# Changes to a nanobody against a DUF2262 domain-containing protein

Target, a DUF2262 domain-containing protein from Planctomycetia: MSSNLTLTVRGHTVRVLDGHYTSEGKPTSAAEQFAEKIIAKLPTIKKFATQQLLETFNDVWAEDEVDELTPEQFAANLTSPKIVLADELGAASIYFSDSDMFGGHLIDVWINKGKIADASLQG

Starting nanobody, numbered sequentially along the chain: QVQLVESGGGLVQPGRSLRLSCAASGYPLSIFTNAWYRQAPGKQRELVASIGNLGSTNYADSVKGRFTISRDNGKNTVYLQMNSLKPEDTAVYYCNVGGRDYWGQGTQVTVSS

The predicted pose of the binder on its target:
Amino acid sequence: MSSNLTLTVRGHTVRVLDGHYTSEGKPTSAAEQFAEKIIAKLPTIKKFATQQLLETFNDVWAEDEVDELTPEQFAANLTSPKIVLADELGAASIYFSDSDMFGGHLIDVWINKGKIADASLQG
Amino acid sequence: QVQLVESGGGLVQPGRSLRLSCAASGYPLSIFTNAWYRQAPGKQRELVASIGNLGSTNYADSVKGRFTISRDNGKNTVYLQMNSLKPEDTAVYYCNVGGRDYWGQGTQVTVSS
């Protein structure tokens, strides 16, 4: 039976999938360290998501020029991050609320092998 | 709103190939996670493959090495190349954009000797 733990690390919710447990059913030290690294990189993660998604927002979702966002405004709308550590070491998703920029989708930033690899809308 | 049209399904012999297409209209596909799911009779729908905004891919273990998801952004179309087909690949295949919000009508794939 697989189990999933939810941690609070520096005020952030972190979900830990099965590959990150000790034999005693607790998150490994490596999982906690990885979560702390992700949390420390949240500003960089938000910047990456902004770099990938802002132009499409301004071209497609903004109704006119007064609704267009600057990079700083877009990044500020990426709120309520939820971190999910995947089974494979060094892999994770960080889900942000989009603050209704895209109609209430989640923004999923994918980390693979410790590096930011993708940013996509999900829902 | 996004409208999705799947095509490319059919009846084939084991070991053959098919290529599924999912053409979208409305918003650009690429900004969303795009996925193929399948559902065999009496089974739950399962993820087969997905592709992200920058082309990151994920595959179900049962199809790794045989199936390839891809996208042509100019045609706003997602593909599933299915090689070395097996009878257990028989299912209705569904295109999905953005998770639960947008689904195609499905295309039947039948692999039988």

Nothing was measured in a lab, so every structure and outcome here is a computed prediction.

## Round 1: F to S at position 32, N to S at position 53

Applied to the starting binder, these changes were predicted to be highly detrimental to binding. F32 in CDR1 had rested against target W61, H105 and L121, while N53 in CDR2 had hydrogen-bonded with target D118, A119 and S120. The variant could not be placed reliably. Serine may have been too small for either role, but the two effects could not be separated.

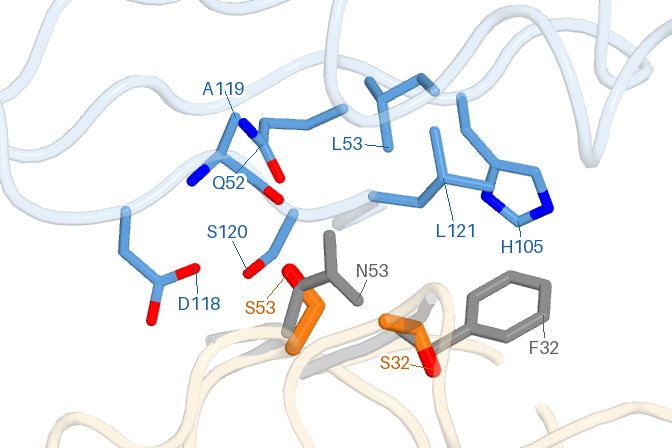
F to S at position 32 and N to S at position 53, overlaid on the earlier pose near target H105 and D118 to L121, with old side chains gray, new ones orange and target residues blue. Throughout, dashed lines are the polar contacts of just the one model drawn; the text follows the consensus of the predictions, so the two can differ.

## Round 2: P to N at position 28

The prediction placed this change level with the best design so far, still the starting sequence. P28 in CDR1 had leaned on V60 in a target helix. Asparagine found no lasting partner, and binder Y27 also lost V60, suggesting that these contacts contributed little. Proline stayed.

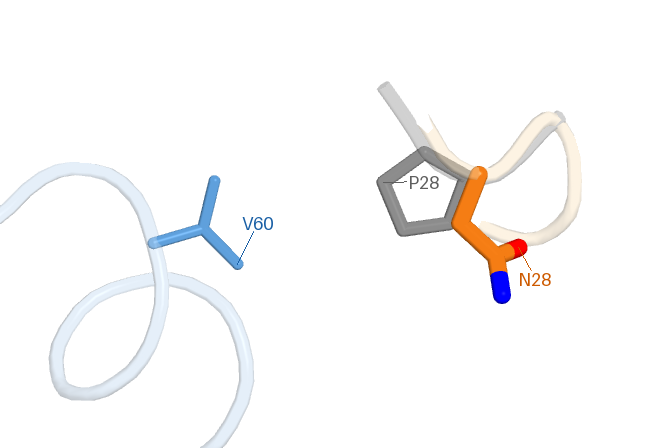
P to N at position 28, beside target V60.

## Round 3: F to D at position 32, G to V at position 55

With these changes, predicted binding was greatly diminished. No dependable pose emerged, and both were dropped. Aspartate put a charge where the F32 ring had met target W61, H105 and L121, probably a poor fit for that largely nonpolar patch. However, valine could also have strained CDR2, where G55 had only grazed target D118.

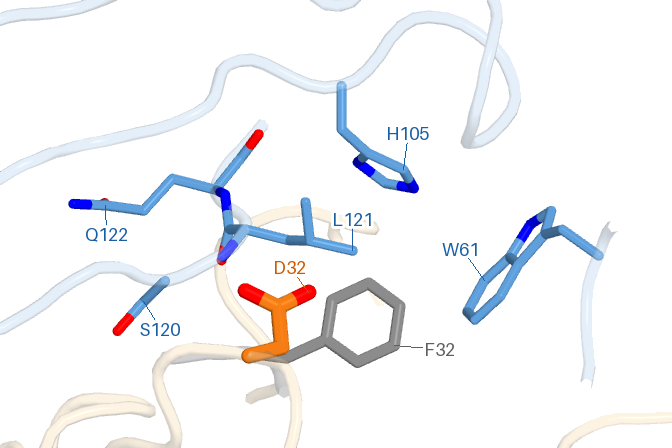
F to D at position 32, overlaid on the earlier pose near target W61, H105 and L121.

## Round 4: R to T at position 100

This variant was predicted to be about as good a binder as the best design so far. R100 in CDR3 had only brushed target G123, and threonine made similarly faint contact with G123 and H105. The positive charge appeared dispensable, though removing it brought no gain, and arginine stayed.

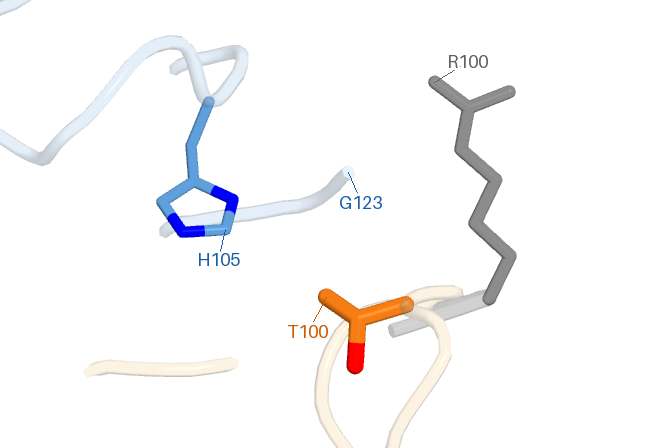
R to T at position 100, near target H105 and G123.

## Round 5: R to Q at position 100

Modeling suggested that the binder retained its affinity with glutamine here. The marginal contact with target G123 gave way to no consistent contact at all, as would suit a position at the rim of the interface. The change was not kept.

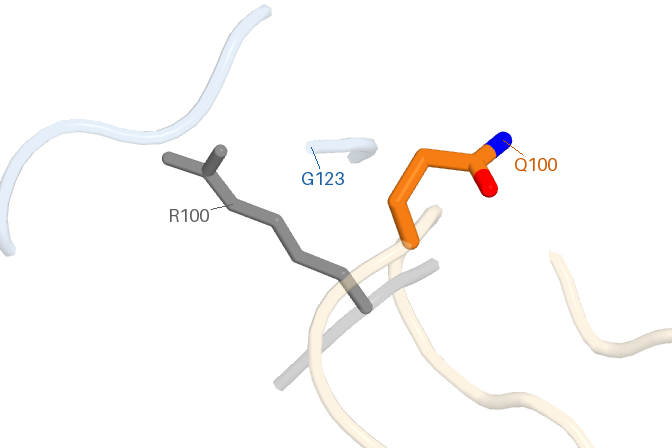
R to Q at position 100, near target G123.

## Round 6: N to Y at position 53

This change was predicted to be severely detrimental to binding and was discarded. Binder N53 had hydrogen-bonded through its backbone to target D118 and S120, and through its side chain to the backbone of A119. The tyrosine variant had no trustworthy pose. A large ring probably could neither fit so close to the target strand nor replace the amide's bond.

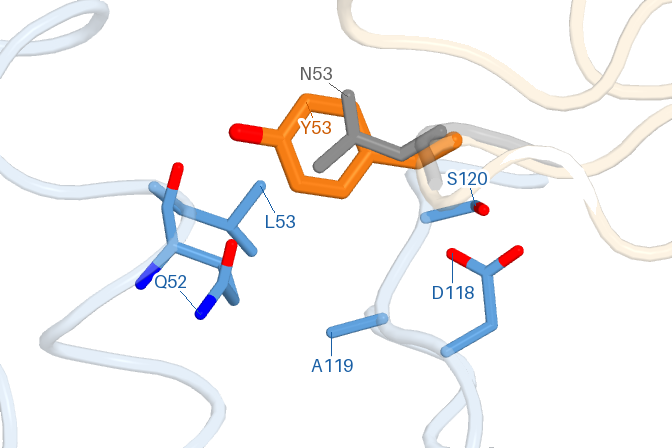
N to Y at position 53, overlaid on the earlier pose near target Q52, L53 and D118 to S120.

## Round 7: P to A at position 28

Alanine came out level with the best design so far in the prediction. Like asparagine, it gave up the contact with target V60, and this time binder Y27 lost target W61. Proline stayed, although neither its rigid ring nor its packing seemed essential.

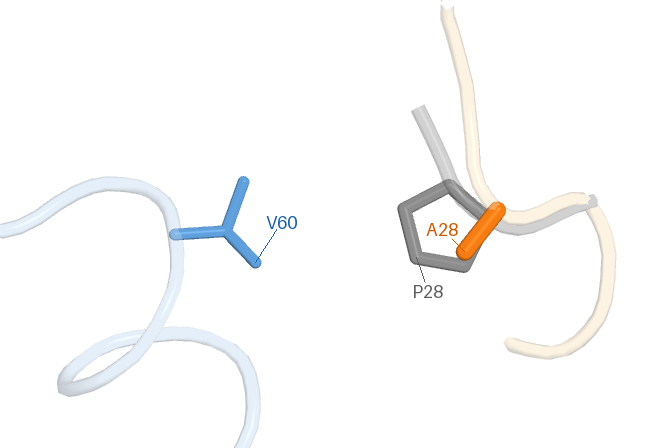
P to A at position 28, beside target V60.

## Round 8: L to F at position 54, G to S at position 99

Predicted binding fell sharply with this pair, and neither change was kept. L54 in CDR2 had sat against target F48, Q52 and D118, with a backbone hydrogen bond to D118, whereas G99 in CDR3 had scarcely reached target G123. The variant's position was unresolved. A rigid ring may have crowded the leucine's niche, though serine could have contributed.

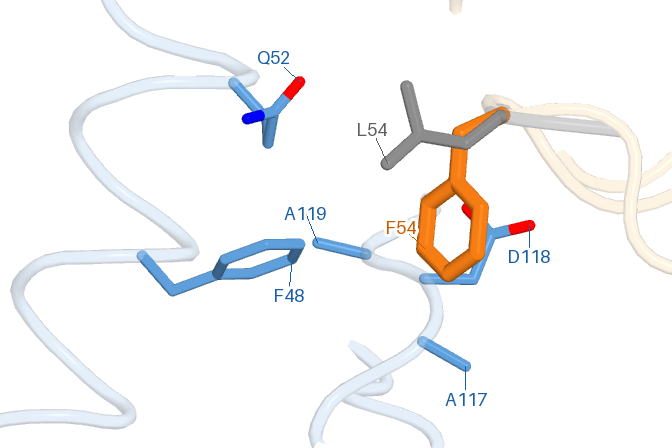
L to F at position 54, overlaid on the earlier pose near target F48, Q52 and D118.

## Round 9: G to R at position 52, S to W at position 56

This variant was predicted to be a better binder than the best design so far, and both CDR2 changes were carried forward. Binder G52 had only skimmed target D118 and S120. Arginine formed salt bridges with target D108 and D118 and lay against W110. At position 56, serine's hydrogen bonds to D118 were replaced by tryptophan packing on target W110, A117 and D118 and bonding to the A117 backbone. Elsewhere, binder P28 gained target W61, and binder L54 lost target F48.

A positive charge and a broad ring plausibly complemented these acidic and aromatic strand residues, but neither change could be credited alone.

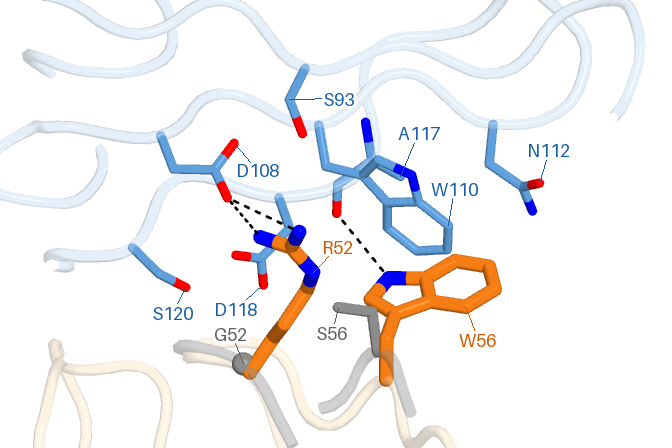
G to R at position 52 and S to W at position 56, with target D108, W110, A117 and D118.

## Round 10: G to E at position 26

Modeling suggested that affinity was essentially unchanged. Neither glycine nor glutamate at this CDR1 position held a contact with the target, so the added charge apparently had nothing to act on. Glycine stayed.

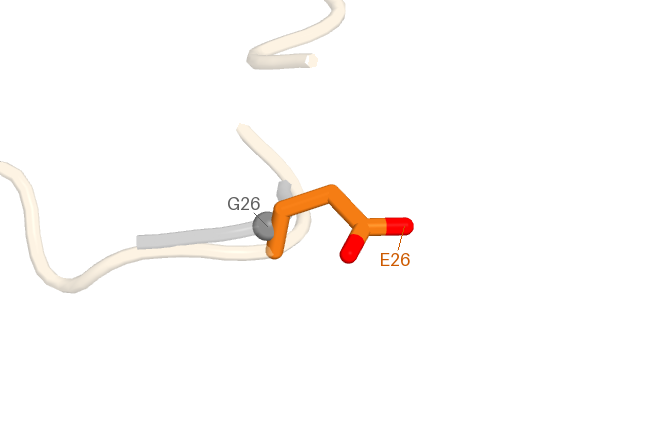
T​he change from G to E at position 26, with no target residue close enough to be drawn.

## Round 11: T to I at position 33

Applied to the best design so far, this CDR1 change was predicted to be beneficial, and it was adopted. Threonine had both touched and hydrogen-bonded to target Q122. Isoleucine lost that bond but packed on S120 as well as Q122, and the backbone pairing with target L121 persisted. Covering the strand with a larger nonpolar side chain seemed to be worth more than the hydroxyl's bond.

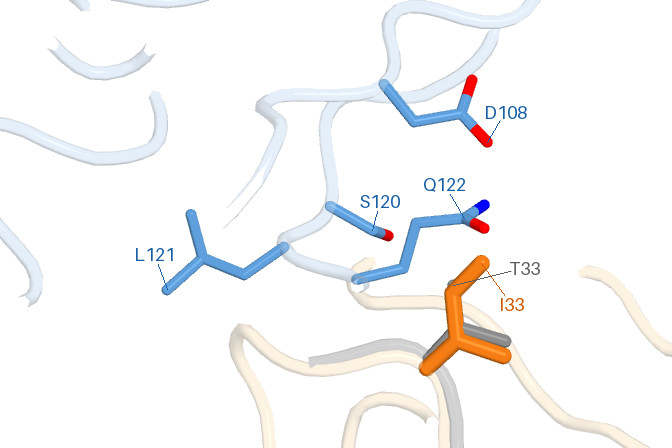
T to I at position 33, with target S120, L121 and Q122.

## Round 12: G to Y at position 98

The prediction placed this CDR3 change above the best design so far, and it was carried forward. Glycine had offered only a backbone hydrogen bond with target G123. Tyrosine kept it and added packing on target Q122. Binder V97 also came against Q122, while binder I33 lost it. The gain probably came from supplying a side chain where there had been none.

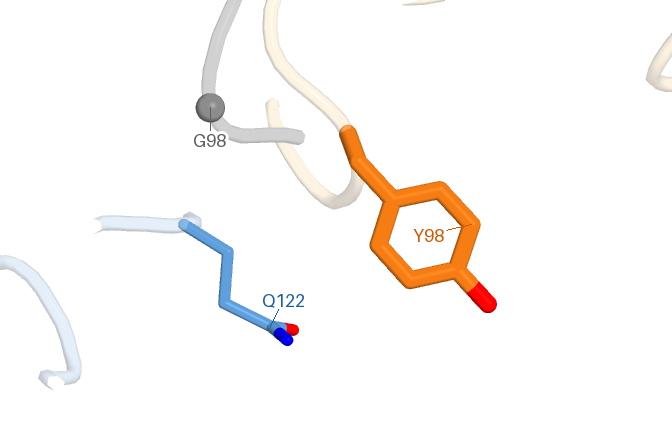
G to Y at position 98 beside target Q122, with the old binder overlaid on the new pose.

## Round 13: I to M at position 33

With methionine, predicted binding was preserved. The backbone bond with target L121 remained, side-chain packing moved from target S120 to Q122, and binder R100 settled against target G123. Either sizable nonpolar residue appeared to serve, and isoleucine stayed.

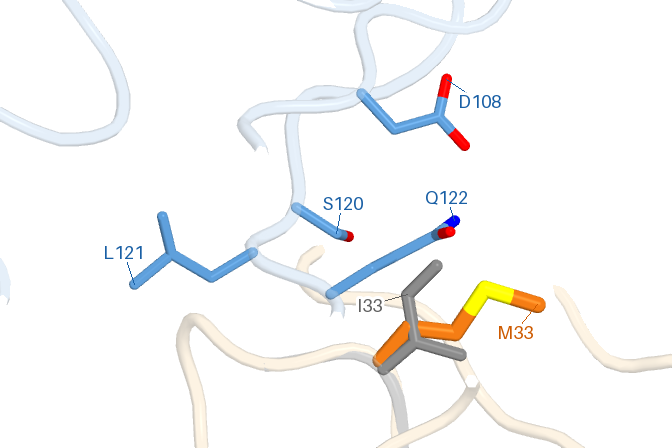
I to M at position 33, with target S120, L121 and Q122.

## Round 14: W to F at position 56

This variant was expected to bind about as well as the best design so far. Phenylalanine still covered target W110 and A117, but lost the contact with D118 and the hydrogen bond to the A117 backbone. That bond therefore seemed optional when a ring was in place. Tryptophan was retained.

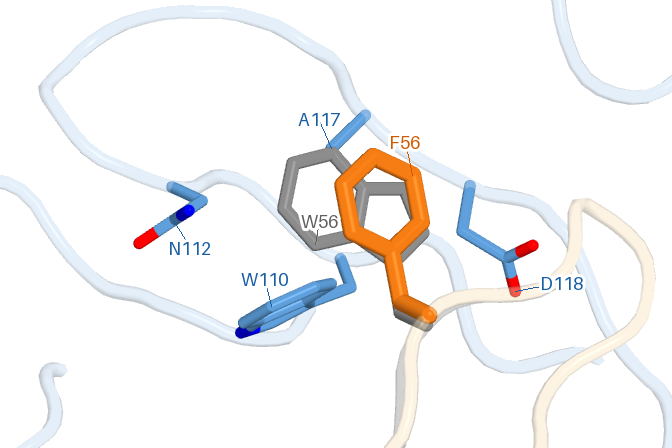
W to F at position 56, with target W110, A117 and D118.

## Round 15: Y to L at position 98, R to I at position 100

Modeling suggested that the binder held its affinity after both changes. Leucine reproduced tyrosine's packing on target Q122 and its backbone bond with G123, while isoleucine pressed on G123, which arginine had only brushed. Position 98 apparently did not need to be aromatic, although the two changes might have offset each other. Neither was kept.

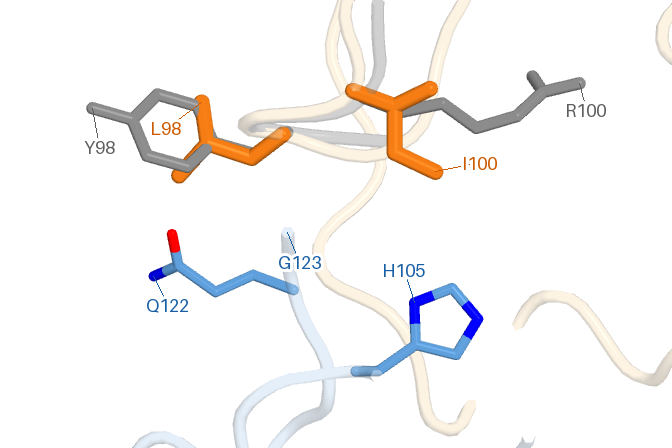
Y to L at position 98 and R to I at position 100, near target H105, Q122 and G123.

## Round 16: L to M at position 54, R to H at position 100

Together, these changes were predicted to be neutral for binding. Methionine kept leucine's contacts with target Q52 and D118 and also reached F48, perhaps helped by its flexibility. Histidine replaced arginine's glancing contact with packing on target G123 and a hydrogen bond to its backbone. The contacts did not explain the lack of gain, and the pair was set aside.

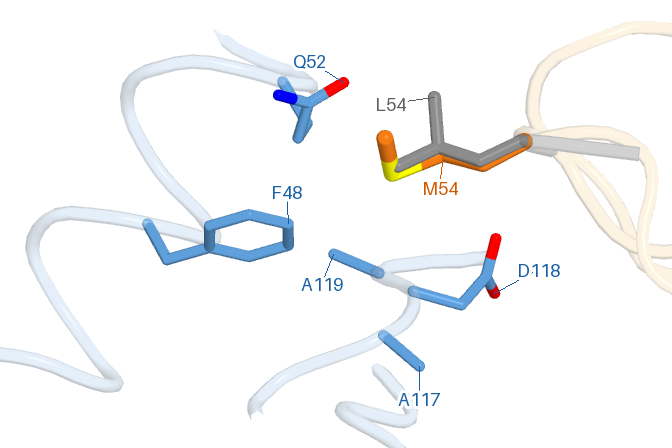
L to M at position 54, with target F48, Q52 and D118.

## Round 17: G to N at position 99

The prediction put this change on a par with the best design so far. Glycine had hardly touched target G123. Asparagine hydrogen-bonded to target Q122, and binder R100 closed onto G123. An exposed bond may do little more than replace one with water, and glycine stayed.

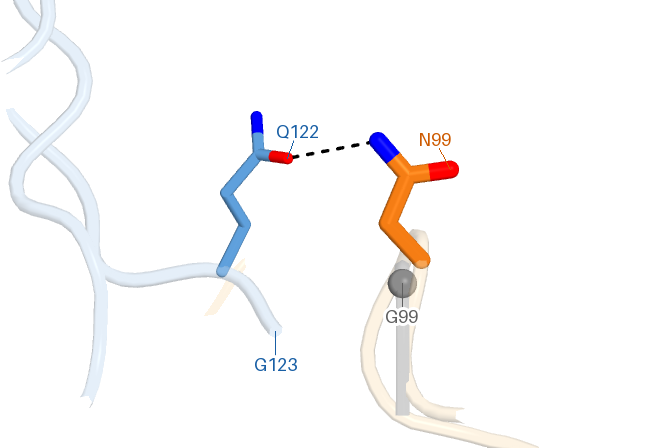
G to N at position 99, with target Q122 and G123.

## Round 18: G to R at position 99

Predicted binding was maintained with arginine, which was not adopted. It only grazed target Q122 and G123, much as glycine had grazed G123, and binder R100 again rested on G123. This tolerance at position 99 made F54 the likelier cause of the loss in round 8, though serine was never tried alone and the binder had since changed.

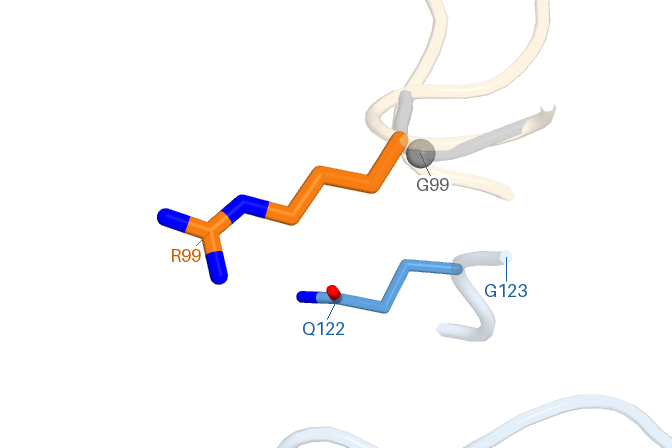
G to R at position 99, with target Q122 and G123.

## The final design and what the target wants

The best design overall came from round 12 and was predicted to bind far better than the start, with a confidently modeled interface. It carried T to I at position 33, G to R at position 52, S to W at position 56 and G to Y at position 98.

Final nanobody: QVQLVESGGGLVQPGRSLRLSCAASGYPLSIFINAWYRQAPGKQRELVASIRNLGWTNYADSVKGRFTISRDNGKNTVYLQMNSLKPEDTAVYYCNVYGRDYWGQGTQVTVSS

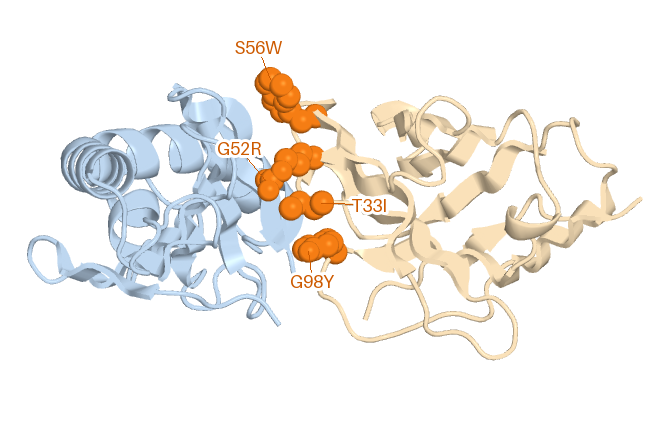
The whole final complex, with the target pale blue, the binder pale orange and side chains that differ from the start as orange spheres.

The predictions favored a binder that followed the target from A117 to G123, held by backbone hydrogen bonds from binder positions 31, 33, 53, 54 and 98. Beside these, binder I31 and F32 covered a largely nonpolar patch including target W61 and L121. I31 was never varied.

The favored side chains were isoleucine or methionine at binder position 33, asparagine at 53, and leucine or methionine at 54. Arginine at 52, facing target D108 and D118, was favored in combination with tryptophan or phenylalanine at 56, over W110 and A117. Position 98 benefited from tyrosine against target Q122, and leucine appeared to serve too.

The predictions argued against tyrosine at binder position 53. They also argued against serine or aspartate at 32, serine at 53, phenylalanine at 54 and valine at 55, although these were tried only in pairs. Positions 26, 28, 99 and 100 tolerated several kinds of change between them but offered no predicted gain.